Designing a nanobody against DnaJ

The target is a stretch of the molecular chaperone DnaJ from Actinomycetes.

Target sequence: MALAPGEYEFTCMDCDGKGIVDVIQVDGRVLPEDCEDCDGSGVVRLEEDEAQEMVDFGRSPLRGPL

The binder is a nanobody, and residues are numbered sequentially along each chain.

Starting binder: DVQLQESGGGSVQAGGSLTLSCTASGLGASSYSFGWYRQAPGKERELIATIAINGKTEYKDSVQGRFIITRDNTGDNTKSTVTLQMNRLKPEDTAVYYCNTVYISRSGRTWGQGTRVTVSS

Backbone model:
């Protein structure tokens, strides 16, 4: 069933909802940085087409449509 | 900009195994989650497996237990090698397989040509 038009909010996969990721530097050191995909929020907003991809994969949105 | 190259596809009989490889290169390649996608003839491309920056994996039910995604961020932040081990292959696994970053918040994701997997009964 196709999702209704609008945006859907999902837990950010890159940071597993934490908003912070450990980034390997060019010298090999590991330093924490804000997650670029969610701008540190821990969540991402996806339009219905990409949200449908996540639902088909087996994830559920946190909220939506927005 | 992360550049992707898939390889390892081929033809195999049902029950067989294949290993797909994806080289992701560019600044920050080690800082992204990656996924394997596949597109069967006449169908939309589907996400089937993901691996997060921290190594956490998730699988679509249709491949859970048969496919294993791994990654190697050897040496620096400019390269990541992502691997998909496919076991107990079935004819319905026949598709072109692609790797990419998972979220499209990086507008304009570029898909590679993919690597073709054919599973005969």
């Amino acid at each position: 069933m196709a999702l209704a038009p609008g945006e859907y909010e999902f837990t950010c996969m890159d940071c597993d909802g934490k908003g912070i990721v450990d980034v390997i530097q060019v010298d090999g050191r590991v330093l924490p940085e804000d997650c670029e995909d969610c701008d540190g929020s821990g969540v991402v907003r996806l339009e219905e087409d990409e949200a449908q991809e996540m639902v088909d994969f087996g994830r559920s949105p946190l909220r939506g449509p927005l | 900009d992360v550049q992707l190259q898939e390889s390892g596809g081929g033809s195999v009989q049902a029950g067989g195994s294949l290993t797909l490889s994806c080289t992701a290169s560019g600044l920050g390649a080690s800082s992204y989650s990656f996924g394997w996608y596949r597109q069967a003839p006449g169908k939309e491309r589907e996400l089937i497996a993901t691996i997060a920056i921290n190594g956490k994996t998730e699988y679509k039910d249709s491949v859970q237990g048969r496919f294993i995604i791994t990654r190697d961020n050897t040496g620096d932040n400019t390269k990541s090698t992502v691997t998909l081990q496919m076991n107990r292959l079935k004819p319905e696994d026949t598709a072109v397989y692609y790797c990419n970053t998972v979220y499209i918040s990086r507008s304009g994701r570029t898909w590679g040509q993919g690597t073709r997997v054919t599973v005969s009964s």

The site combines acidic loop residues (D14, D16, E36, D37) with nonpolar surface from M13, V44 and the helical M54 and F57. Every structure and binding effect described here is a computed prediction, and none is measured. Each mutant is made from, and compared with, the incumbent, meaning the best design so far.

1. If Y32→D and T50→W are introduced into the binder, binding is predicted to weaken. The CDR1 tyrosine has no steady contact, while its replacement puts negative charge near target D37. In CDR2, tryptophan adds target M54 to threonine's packing against M13 and F57. Charge repulsion or crowding could explain the loss, and the starting design remains the incumbent.

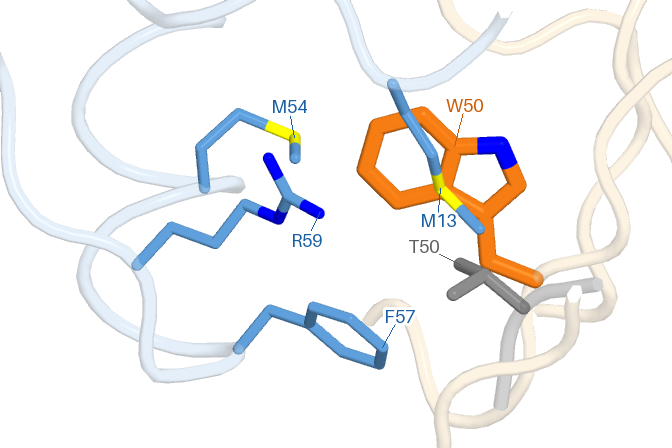
T50→W beside target M13, M54 and F57, with the old side chain gray, the new one orange and target residues blue. The close-ups each come from a single predicted structure, whose polar contacts are dashed; the text follows the consensus of the predictions, so the two can differ.

2. The S31→R, I53→S mutant's predicted affinity rises above the incumbent's. Where CDR1's serine had no steady partner, arginine forms a salt bridge with target E33 and lies against E36. In CDR2, serine replaces isoleucine's packing on target D14 with hydrogen bonds. Both changes plausibly suit an acidic surface, though their shares cannot be separated. This mutant becomes the incumbent.

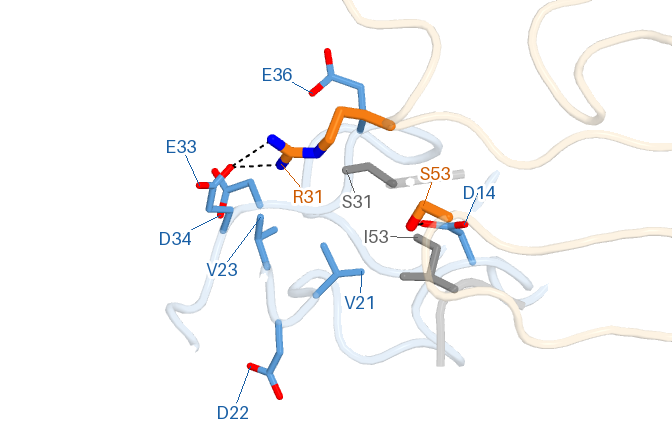
S31→R and I53→S with target D14, E33 and E36.

3. Carrying Y32→S and E58→D, the binder is expected to attach about as firmly as before. Binder position 32 trades packing on target E36 for a hydrogen bond to D37. The shorter acid in CDR2 still touches target F57 but loses the salt bridge to R59. A gain and a loss may cancel, and neither mutation is kept.

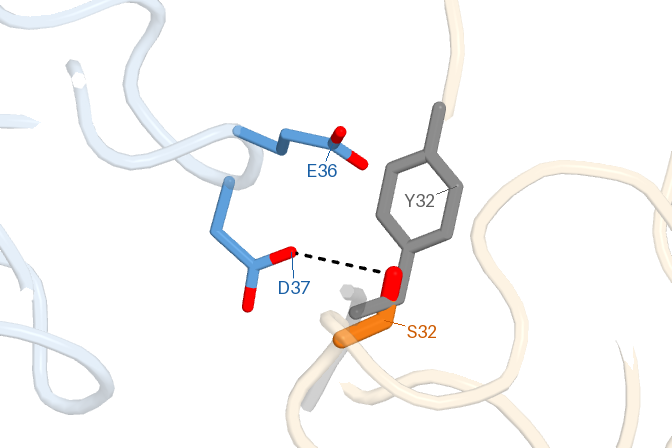
Y32→S near target E36 and D37.

4. With S33→G and A52→L, modelled binding weakens. Glycine in CDR1 gives up serine's hydrogen bonds to target D37 and makes a backbone bond to D14. Leucine in CDR2 extends alanine's packing from target D14 to M13. The pose shifts and binder S53 loses its backbone bond to D14, perhaps because leucine needs more room or glycine loosens the loop. The incumbent stays.

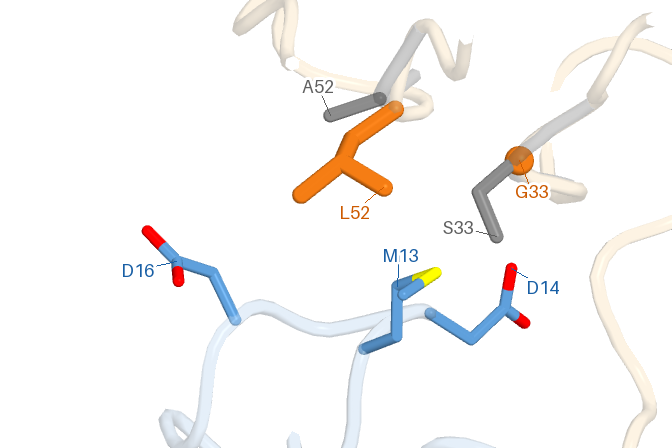
S33→G and A52→L near target M13, D14 and D16, with the old binder laid onto the new pose.

5. The S33→W mutant's computed affinity sinks far below the incumbent's. Like serine, tryptophan reaches target D14 and D37, and it adds M13. Around it, however, binder R31 loses its salt bridge, while Y32 and A52 lose their packing. The large ring probably pushes its neighbours out of place, and it is not retained.

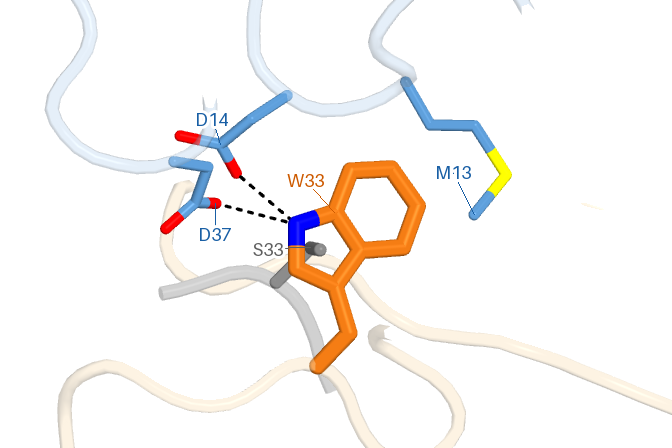
S33→W with target M13, D14 and D37.

6. Carrying I51→F, the binder is predicted to hold less firmly. Neither side chain at this CDR2 position steadily touches the target, yet binder R31 and Y32 both lose their packing on target E36. The effect seems indirect, possibly through the way the loops are supported. Isoleucine stays.

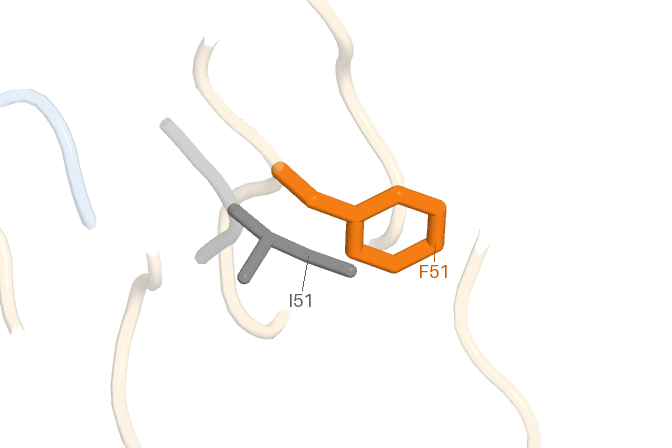
I51→F, with no target residue close enough to draw.

7. If R106→E is introduced, binding is expected to weaken. In the incumbent's model, this CDR3 arginine forms a salt bridge with target E7, whereas glutamate finds no steady partner. Reversing a positive charge is probably costly against so acidic a target, and arginine is retained.

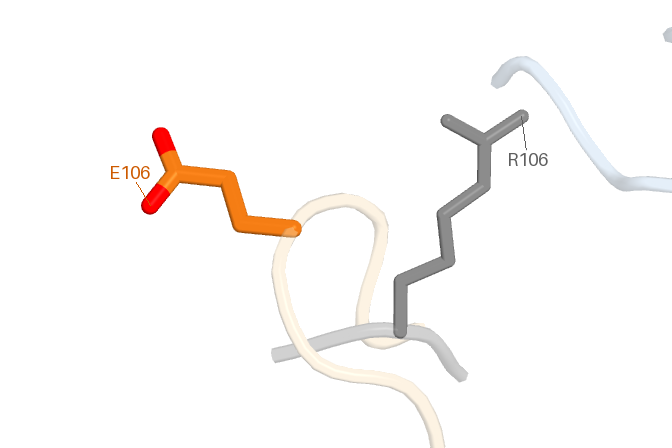
R106→E with the old binder laid onto the new pose and no target residue close enough to draw.

8. The R109→P mutant's predicted affinity stays roughly level with the incumbent's. Proline removes CDR3's salt bridges to target E50 and E53, while binder R106 picks one up with target D39. The new pair may compensate, or the old ones may contribute little. The incumbent is unchanged.

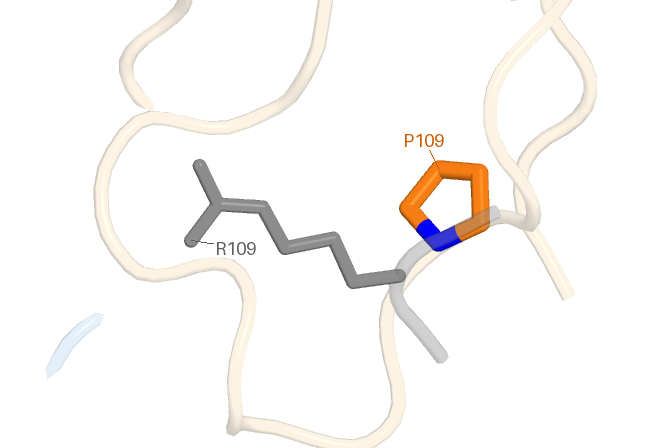
R109→P with the old binder laid onto the new pose and no target residue near enough to show.

9. Carrying Y103→A and S105→F in CDR3, the binder attaches less firmly in the prediction. Tyrosine packs against target C12, M13, D37 and V44 and hydrogen-bonds to the M13 backbone, while alanine only grazes D37. Phenylalanine, replacing a serine without steady contacts, just brushes target L46. That seems a poor exchange for the tyrosine, and both mutations are dropped.

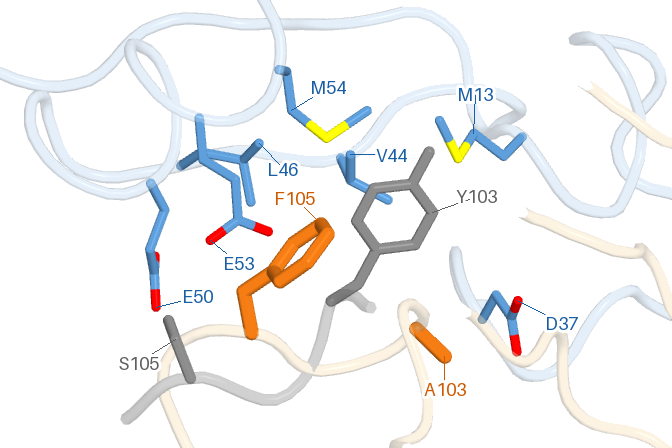
Y103→A and S105→F with target M13, D37, V44 and L46.

10. With A52→M and Y103→F, predicted binding weakens sharply. Methionine adds target M13 to alanine's contact with D14. Phenylalanine packs against target F10, M13, V44, L46 and M54, but loses D37 and the hydrogen bond to the M13 backbone. The missing hydroxyl, the extra bulk at binder position 52, or both may be responsible. Neither is carried forward.

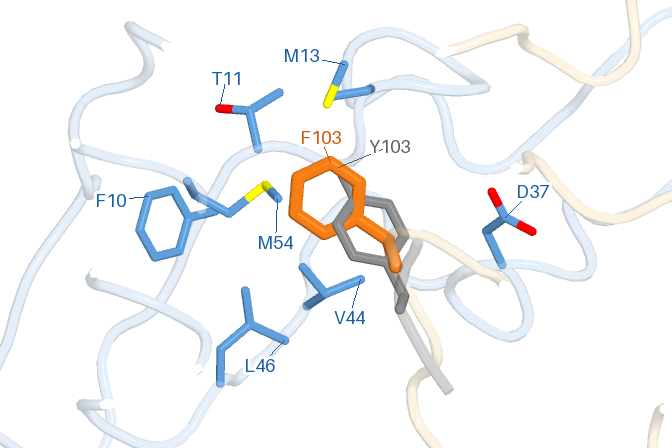
Y103→F among target F10, M13, V44, L46 and M54.

11. The Y32→A, T50→I mutant's modelled affinity falls well below the incumbent's. Alanine loses tyrosine's packing on target E36 and scarcely reaches D37. Isoleucine adds target M54 to threonine's contacts, as tryptophan did. Binder R31 loses its salt bridge and S33 its backbone bond to target D37, which suggests that CDR1 sits less well. The incumbent stays.

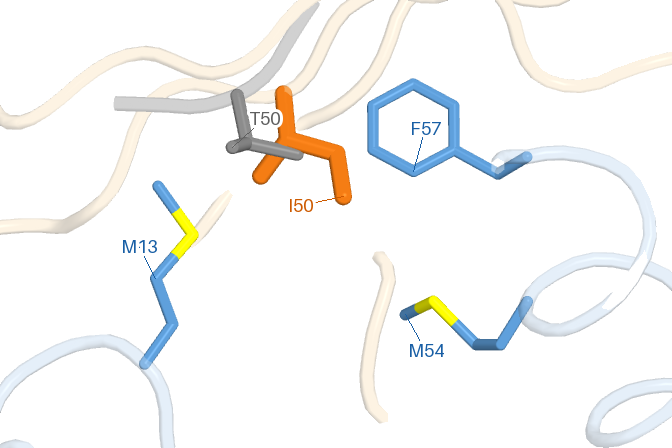
T50→I beside target M13, M54 and F57.

12. Carrying S33→A, the binder is expected to attach more firmly. Alanine gives up serine's side-chain hydrogen bond to target D37, but keeps the backbone bond and the packing on D14, and adds a backbone bond to D14. A methyl group may let the main chain settle against both acids, without tryptophan's bulk or glycine's flexibility. This mutant becomes the incumbent.

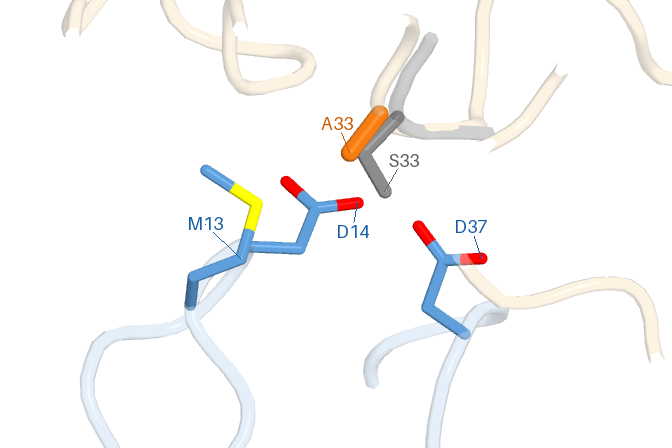
S33→A with target M13, D14 and D37.

13. If E58→S and Y103→E are introduced, predicted binding weakens greatly. Serine still touches target F57 but cannot form the salt bridge to R59. Glutamate loses tyrosine's hydrogen bond and all its packing except against target D37, itself an acid. Lost nonpolar contact and unfavorable charge probably both matter, and the pair is discarded.

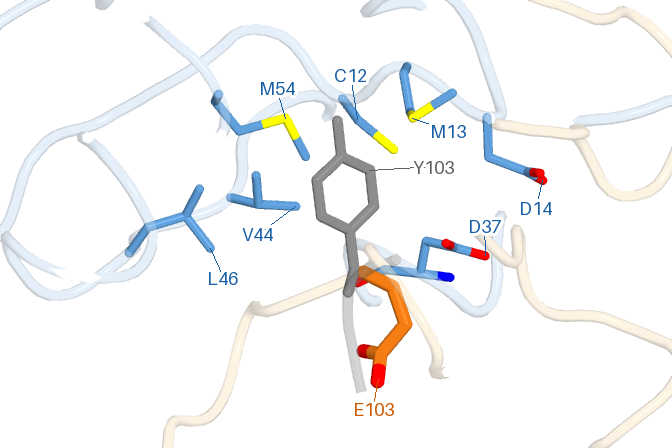
Y103→E near target M13, D37, V44 and L46.

14. The R31→Y, A52→F mutant's computed affinity drops far below the incumbent's. Binder R31 had paired with target E33 and E36 and bonded to the D34 backbone, while binder A52 rested against target D14. The mutant cannot be placed on the target with confidence, so its contacts offer no explanation. Lost charge and added bulk are both plausible causes, and the incumbent stands.

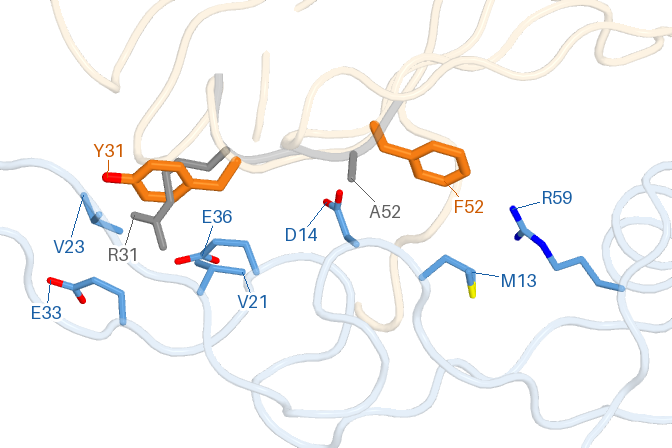
R31→Y and A52→F with target D14, E33 and E36.

15. Carrying Y103→R, the binder is predicted to hold much less firmly. Arginine touches only target D37, giving up the bond to the M13 backbone and the packing on C12, M13, V44 and L46. Positive charge apparently cannot replace a ring in this largely nonpolar spot. Tyrosine stays.

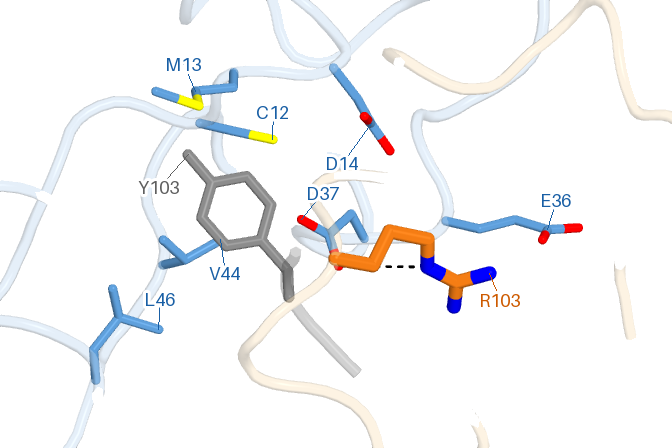
Y103→R near target M13, D37, V44 and L46.

16. With A29→S and Y32→S in CDR1, binding is predicted to improve. Binder S29 hydrogen-bonds to target E36, where alanine had no steady contact, and binder S32 trades tyrosine's packing on E36 for a bond to D37. Binder R106 also packs against both acids and regains a salt bridge to D37. Small hydroxyl groups seem to suit this loop, although neither mutation is tested alone. This mutant becomes the incumbent.

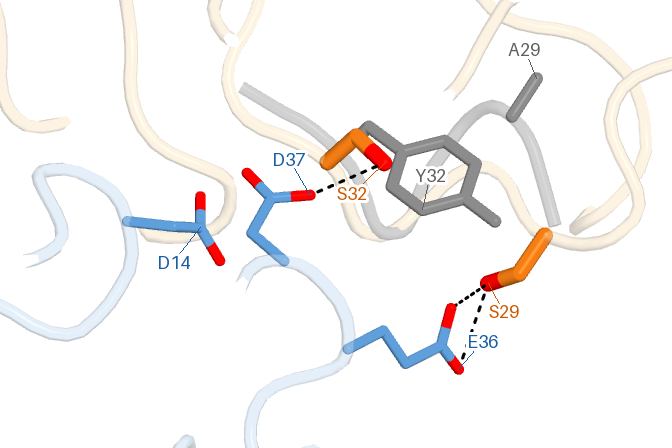
A29→S and Y32→S with target D14, E36 and D37.

17. The S29→R, Y59→R mutant's expected affinity sinks below the incumbent's. Binder R29 replaces serine's bond to target E36 with packing and a bond to its backbone, and pairs with D37. Binder position 59, in CDR2, only skims target F57 before and after. Meanwhile binder R31 loses its packing and salt bridge with target E36, so the neighbouring arginines may compete. Neither mutation is kept.

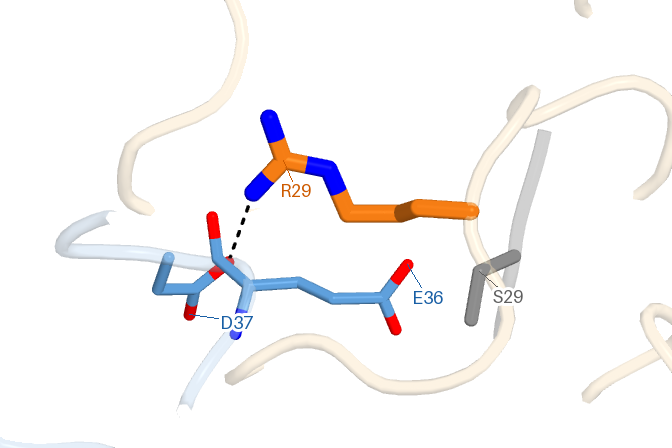
S29→R beside target E36 and D37.

18. Carrying Y103→W, the binder attaches far less firmly in the model. Tryptophan keeps tyrosine's packing partners and adds target C12 and M54, but loses the hydrogen bond to the M13 backbone. Binder I104 and R106 also lose packing, suggesting that the larger ring disturbs CDR3. The incumbent stays.

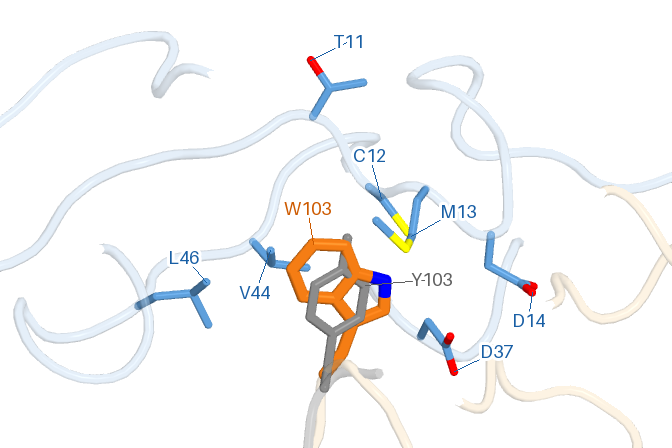
Y103→W among target C12, M13, D37, V44 and L46.

The best design overall is mutant 16, which carries A29→S, S31→R, Y32→S, S33→A and I53→S. It is predicted to bind far better than the starting design, and its interface is modelled with confidence.

Final binder: DVQLQESGGGSVQAGGSLTLSCTASGLGSSRSAFGWYRQAPGKERELIATIASNGKTEYKDSVQGRFIITRDNTGDNTKSTVTLQMNRLKPEDTAVYYCNTVYISRSGRTWGQGTRVTVSS

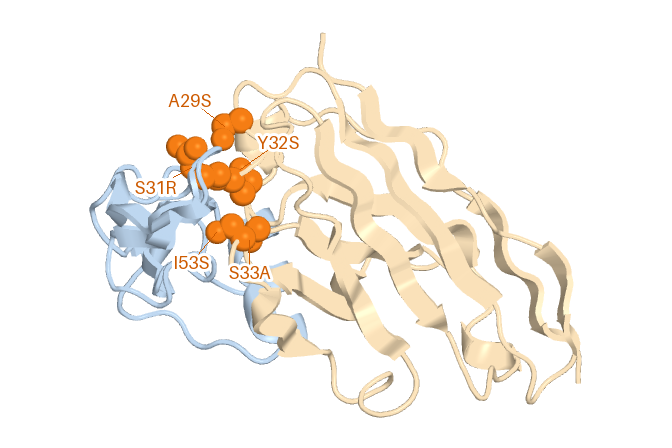
The final complex, with the target pale blue, the binder pale orange and side chains that differ from the start as orange spheres.

Against this target, the predictions favor tyrosine at binder position 103, where the ring lies against target M13 and V44 and the hydroxyl likely supplies the bond to the M13 backbone. Along the acidic loops, they favor small residues that hydrogen-bond through side chain or backbone: binder S29, S32, A33 and S53, facing target E36, D37 and D14. Arginines at binder positions 31 and 106 add complementary charge. On the helical side, binder L47, T50 and E58 cover target F57, with E58 also pairing with target R59.

The predictions argue against replacing binder Y103, putting a large ring at 33 or 51, or reversing the charge at 106. Larger residues at binder positions 50 and 52 also fare poorly, though only alongside other mutations. Extra contact from a bulky side chain is no guarantee of better predicted binding, especially when its neighbours lose theirs.